The target was an ATP synthase F1 complex delta/epsilon subunit N-terminal domain-containing protein from unclassified Candidatus Omnitrophota.

Target sequence: MAPSYKLRVITPHGEAYSGDVTHTLLPAEDGLVGVLAHHAPYVTSSQGGPLRIRETDGSEKVFRVGIGFFEVAHNEATFLTQSFTSTLSH

Starting nanobody (VHH), numbered sequentially along the chain: QVQLVESGGGLVQPGGRLRLSCAASGFTFSRAYMQWYRQSPGTERELVAAISGGPGGTDYGDSVKGRFTISRDNAKTTVYLEMNSLKPEDTATYYCSADDGYGRYWGRGTQVTVSS

Computed backbone of the complex, before any changes:
Amino acid sequence: MAPSYKLRVITPHGEAYSGDVTHTLLPAEDGLVGVLAHHAPYVTSSQGGPLRIRETDGSEKVFRVGIGFFEVAHNEATFLTQSFTSTLSH
Amino acid sequence: QVQLVESGGGLVQPGGRLRLSCAASGFTFSRAYMQWYRQSPGTERELVAAISGGPGGTDYGDSVKGRFTISRDNAKTTVYLEMNSLKPEDTATYYCSADDGYGRYWGRGTQVTVSS
């Protein structure tokens, strides 16, 4: 029952991720920033690093993102980034 | 080795206050996303408060808004939870959690009991 918001990750090659999430932990310039649903309007730059998301089914996924910026407003979030890759599995 | 050691729990009367501390080591604290969770017997662990490593701010669970305050001291690598206007419903084991982007870590917890 956790509230959710729409997250999109956009690269030069197009939309690399789109989904409903309950939490995003993103690598902002000065540290990791957690974003829950209904967050106040917020924009930050990112130098890249790990992006952790929690989807509405409770699953967590970890990705690597490159340089870019993150924006959330009106319960929608966009991460514009140079690259987006899955964490390697075992 | 990542370590999170909670302290400051105890027995307190309703309406009282406590300050919890979580001393951290083994990761880059200033960038980490730090959280407090709590769990009562027979319930799921619930988020109490969170604080971002950057200027992203703080978040609180609905049941504690206005009464609890999370803060951090990067020089001491410590996160705090100031707990005011305590109620019997706040009785739980309180856990410190850290996310450094590579993993999520948990402390062993500290007991808070609010009883007359």

No assay was run: all structures and binding outcomes described here were computed predictions.

## Candidate 1: Y33A

The starting design served as the first baseline. Y33A removed a CDR1 ring that lay against target H23, L25 and G34 and hydrogen-bonded to H23. The mutation was predicted to be very harmful. No reliable bound pose emerged, probably because a methyl group could replace neither the ring's broad surface nor its hydroxyl.

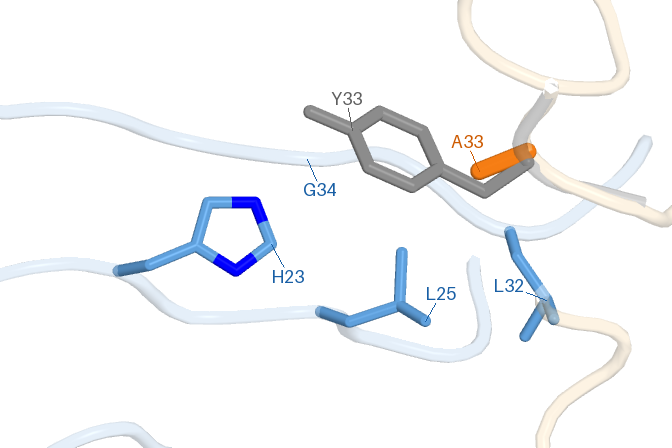
Y33A laid onto the baseline pose, with the old side chain in gray, the new one in orange and target H23, L25, L32 and G34 in blue. These views use one predicted model apiece and draw its polar contacts as dashes; only those that persist from model to model count as bonds in the text.

## Candidate 2: D99N

In CDR3, D99N neutralized an aspartate that touched target L25 and formed a salt bridge with target R52. This candidate was expected to be a weaker binder than the baseline. The asparagine kept only the L25 contact, and although binder P55 now met target D30, that apparently did not repay the loss of R52.

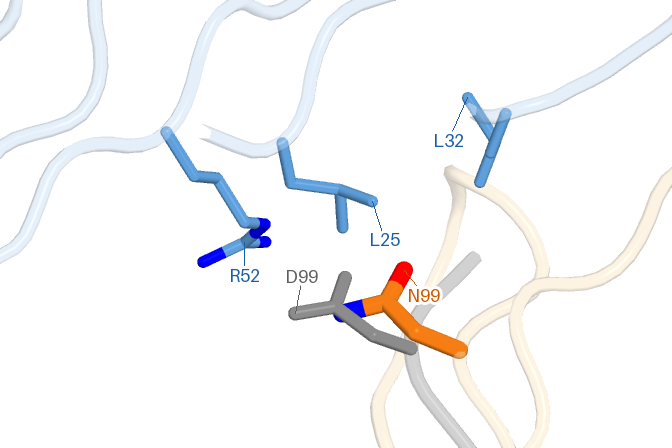
D99N with target L25, L32 and R52.

## Candidate 3: S52P

S52P put proline in place of a CDR2 serine that rested on target V33 and hydrogen-bonded to the backbone of target G34. It was predicted to be severely harmful, and the nanobody could not be placed with confidence. The missing hydroxyl was a plausible cause, perhaps compounded by proline's constraint on the backbone.

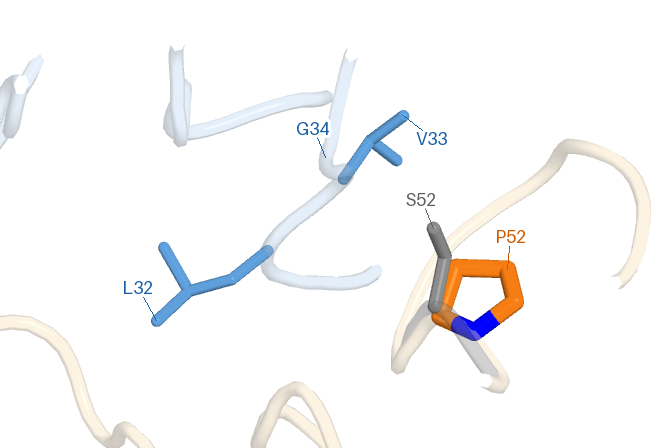
S52P with target L32, V33 and G34.

## Candidate 4: D99F

D99F exchanged the aspartate beside target L25 and R52, and with it the salt bridge, for an aromatic ring. A weaker binder than the baseline was expected.

The phenylalanine touched target L25, L32 and R52. Elsewhere, binder R31 gained contact with target D30, and binder G56 and D59 gained hydrogen bonds to target H39 and L36, respectively. However, R31 lost its hydrogen bond to the backbone of target A28, and binder R104 parted from both target R54 and its salt-bridge partner, target E60. The lost charge pairs may have outweighed the gains.

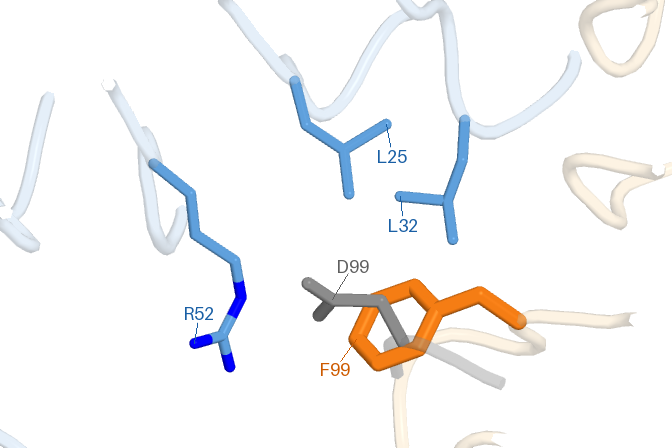
D99F with target L25, L32 and R52.

## Candidate 5: G54L

G54L added a bulky side chain to a CDR2 glycine that only grazed target D30 through V33. The mutation was predicted to be harmful. Leucine merely brushed target D30 and V33, while binder R31 lost its hydrogen bond to target A28. The loop probably gave up glycine's flexibility without burying useful surface in return.

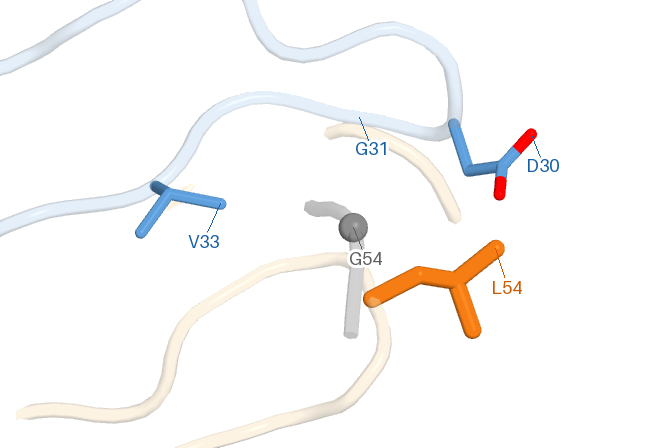
G54L with target D30, G31 and V33.

## Candidate 6: R104Y

R104Y replaced a CDR3 arginine that formed a salt bridge with target E60 but also sat near the positive charge of target R54. The result was expected to be a weaker binder. Tyrosine found no lasting contact with the target, suggesting that the attraction to E60 had been worth more than relief from the repulsion.

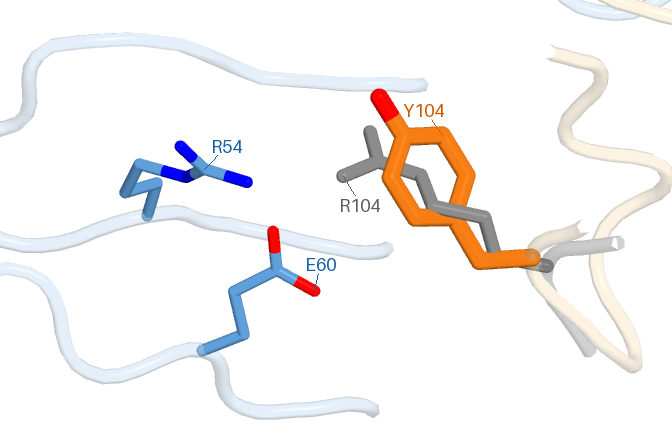
R104Y with target R54 and E60.

## Candidate 7: G53P

G53P altered a CDR2 glycine whose backbone hydrogen-bonded to the backbone of target L32. The change was predicted to be very harmful and left no trustworthy pose. Proline lacks an amide hydrogen and restricts backbone angles, and either property could have disrupted this pairing with the target strand.

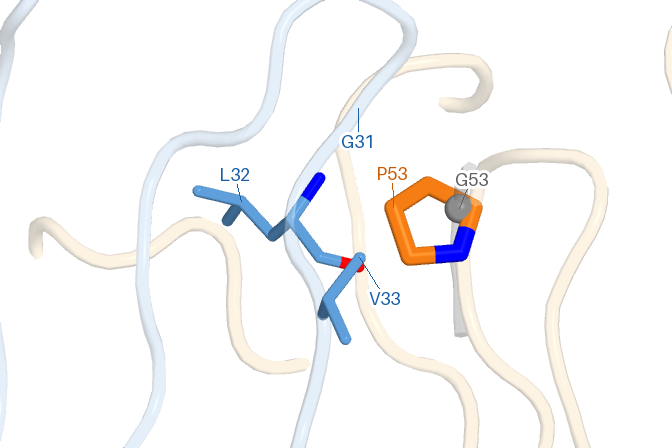
G53P laid onto the baseline pose, with target G31, L32 and V33.

## Candidate 8: G53A

G53A added a methyl group to the same glycine, the backbone partner of target L32. This mutation was predicted to be helpful, and the candidate became the baseline.

Alanine preserved the backbone hydrogen bond and settled against target G31. Binder R31 and P55 gained contact with target D30, and framework residue L47 reached target L36, although R31 lost its bond to target A28. Unlike proline, alanine probably filled a small space and steadied the loop while leaving its backbone free to pair.

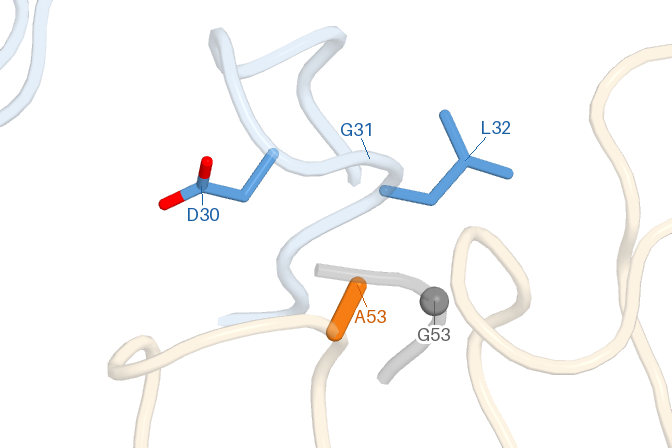
G53A with target D30, G31 and L32.

## Candidate 9: S52M

S52M substituted a long, nonpolar side chain for the serine that touched target V33 and bonded to the backbone of target G34. The candidate was expected to be a far weaker binder, and no convincing complex was found. Methionine, like proline, lacked the hydroxyl, so the site appeared to need a small residue able to form that hydrogen bond.

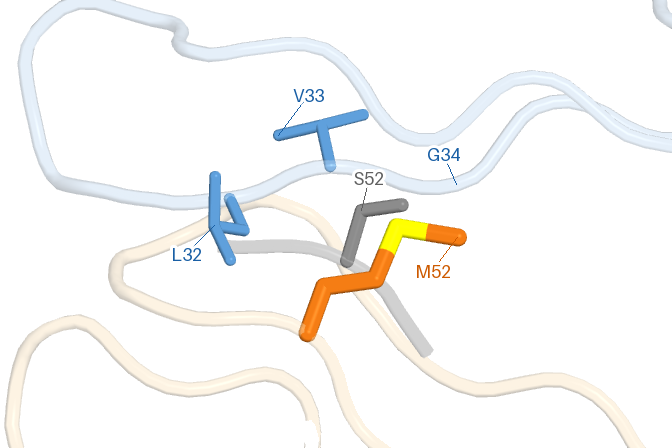
S52M with target L32, V33 and G34.

## Candidate 10: D99W

D99W placed tryptophan where the aspartate still touched target L25 and paired with the charge of target R52. A stronger binder was expected, and the mutation joined G53A in the baseline.

Tryptophan lay against both L25 and R52, with no contacts lost elsewhere. Its broad ring can cover a leucine and interact favorably with an arginine, which may have more than replaced the salt bridge. Asparagine had abandoned R52, whereas the smaller phenylalanine ring had reached it but disturbed other contacts. Both were tried before G53A, however, so the comparison was imperfect.

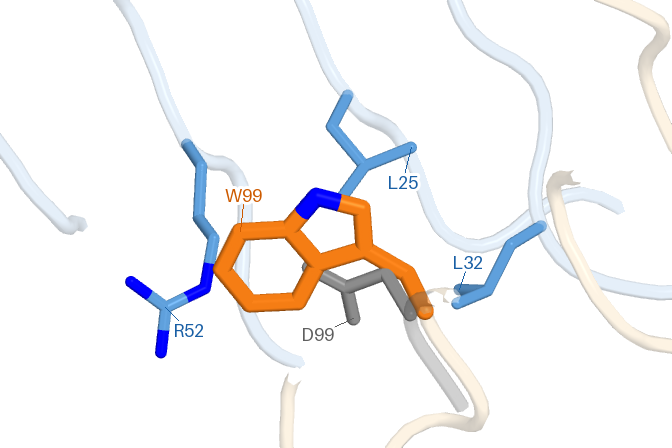
D99W with target L25, L32 and R52.

## Candidate 11: S30A

S30A took the hydroxyl from a CDR1 serine that had only glancing contact with target D30. The mutation was predicted to be harmless but of no clear benefit, and it was not kept. Alanine made the same faint contact, implying that the hydroxyl had contributed little.

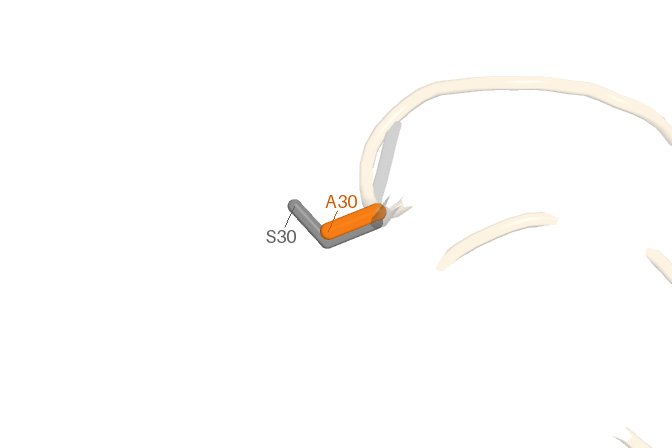
S30A, with no target residue near enough to be drawn.

## Candidate 12: G56Q

G56Q gave a long polar side chain to a CDR2 glycine whose backbone, in this baseline, hydrogen-bonded to target H39. It was predicted to be very harmful. Glutamine nevertheless touched target V33 and Y42 and bonded to H39, while binder R104 came near the like charge of target R52. These contacts did not readily explain so large a loss; the loop may have needed a conformation easiest for glycine.

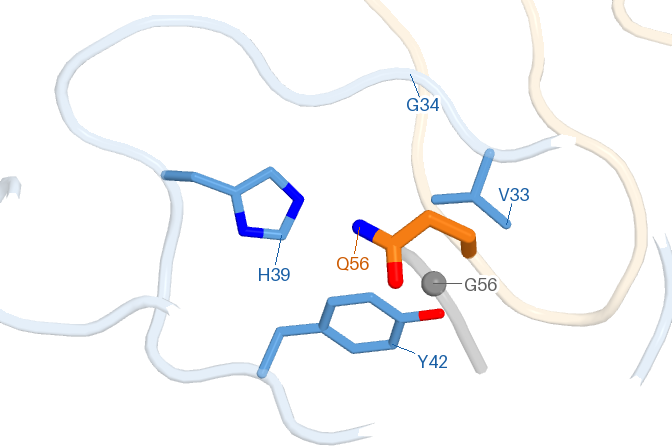
G56Q with target V33, G34, H39 and Y42.

## Candidate 13: G56V

G56V put a branched, nonpolar residue in place of that same backbone partner of target H39. This candidate was expected to be a much weaker binder than the baseline. Valine reached target V33 and Y42, but the H39 bond vanished and binder P55 left target D30. With two dissimilar side chains faring so poorly, glycine's backbone freedom seemed to matter more than added packing.

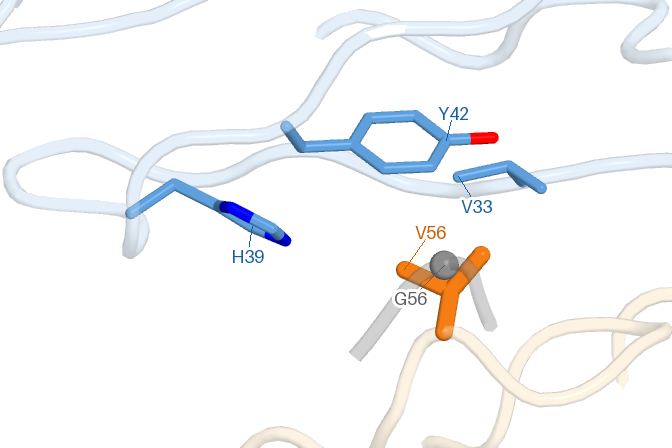
G56V with target V33, H39 and Y42.

## Candidate 14: G101K

In CDR3, G101K introduced lysine at a glycine that only skimmed target L32. The mutation was predicted to be helpful and was carried into the baseline alongside G53A and D99W. Lysine also made only marginal contact with L32, so the contacts did not explain the gain. An effect on loop flexibility or overall charge was possible.

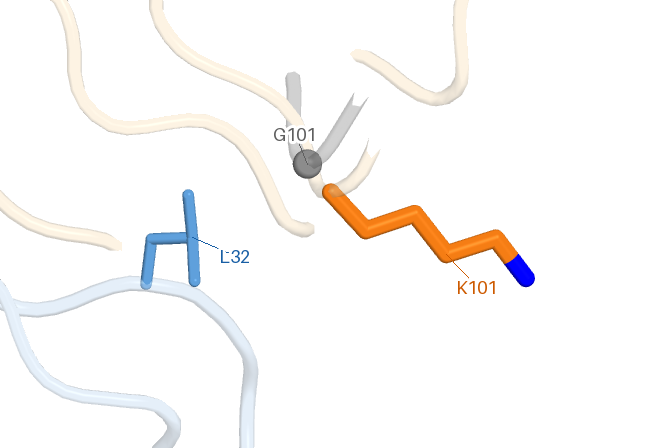
G101K with target L32.

## Candidate 15: D59V

D59V replaced a CDR2 aspartate that nestled against target L36 and H39 and hydrogen-bonded to the L36 backbone. A far weaker binder was expected, and its position on the target was uncertain. Valine's side chain could not accept a hydrogen bond, which probably cost the nanobody an anchor on this target loop.

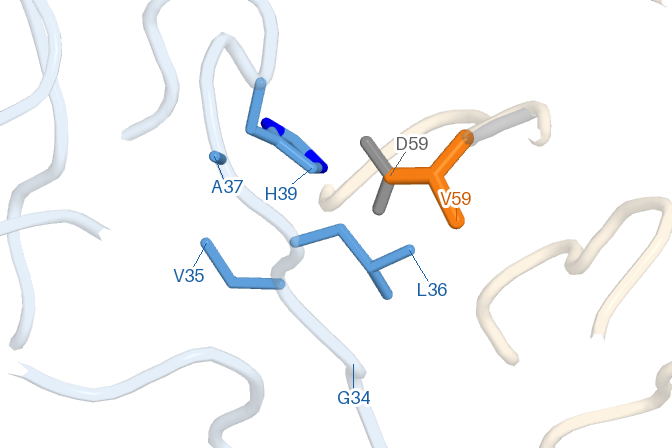
D59V laid onto the baseline pose, with target G34, V35, L36, A37 and H39.

## Candidate 16: G57Y

G57Y installed a large ring at a CDR2 glycine that scarcely reached target H39. The change was predicted to be severely harmful. Tyrosine lay against target H39 and Y42, but binder R31 lost its hydrogen bond to the backbone of target E29, and both R31 and binder P55 lost contact with target D30. Accommodating the ring may have pulled the nanobody away from that acidic loop.

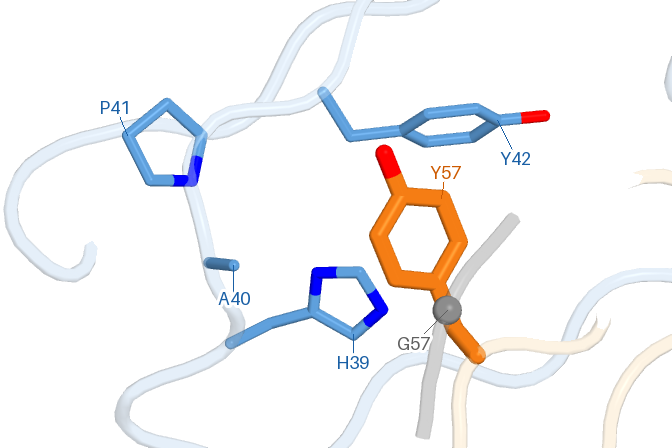
G57Y with target H39, A40, P41 and Y42.

## The resulting design

The best design was candidate 14, which carried G53A, D99W and G101K. It was expected to be a far stronger binder than the starting nanobody, and its interface was predicted with confidence.

Final sequence: QVQLVESGGGLVQPGGRLRLSCAASGFTFSRAYMQWYRQSPGTERELVAAISAGPGGTDYGDSVKGRFTISRDNAKTTVYLEMNSLKPEDTATYYCSAWDKYGRYWGRGTQVTVSS

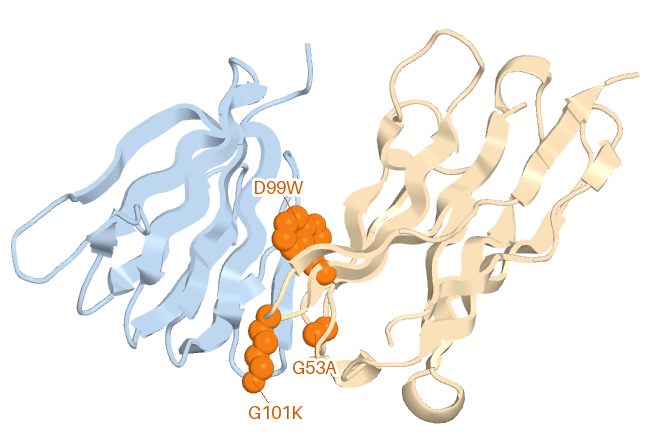
The whole final complex, with the target in pale blue, the binder in pale orange and the side chains changed by G53A, D99W and G101K as orange spheres.

## What the predictions favored

The predictions favored a close fit along the target strand from G31 to G34. Binder R31 and A53 paired with the backbone of target L32, with alanine preferred to glycine at position 53. The binder also needed the small, hydrogen-bonding S52 beside target G34, the aromatic Y33 against target H23 and L25, and the hydrogen-bond acceptor D59 at the backbone of target L36.

In CDR3, tryptophan was the best residue tried at position 99, against target L25 and R52, while asparagine and phenylalanine fell short of aspartate. Lysine was preferred at 101 for unclear reasons. Arginine surpassed tyrosine at 104, although its salt bridge was not among the final contacts.

The changes to avoid were proline at binder positions 52 or 53, loss of the hydrogen-bonding side chains at 33, 52 or 59, and bulky replacements for the glycines at 54, 56 and 57. At the last two, even side chains that made new contacts were predicted to weaken binding greatly.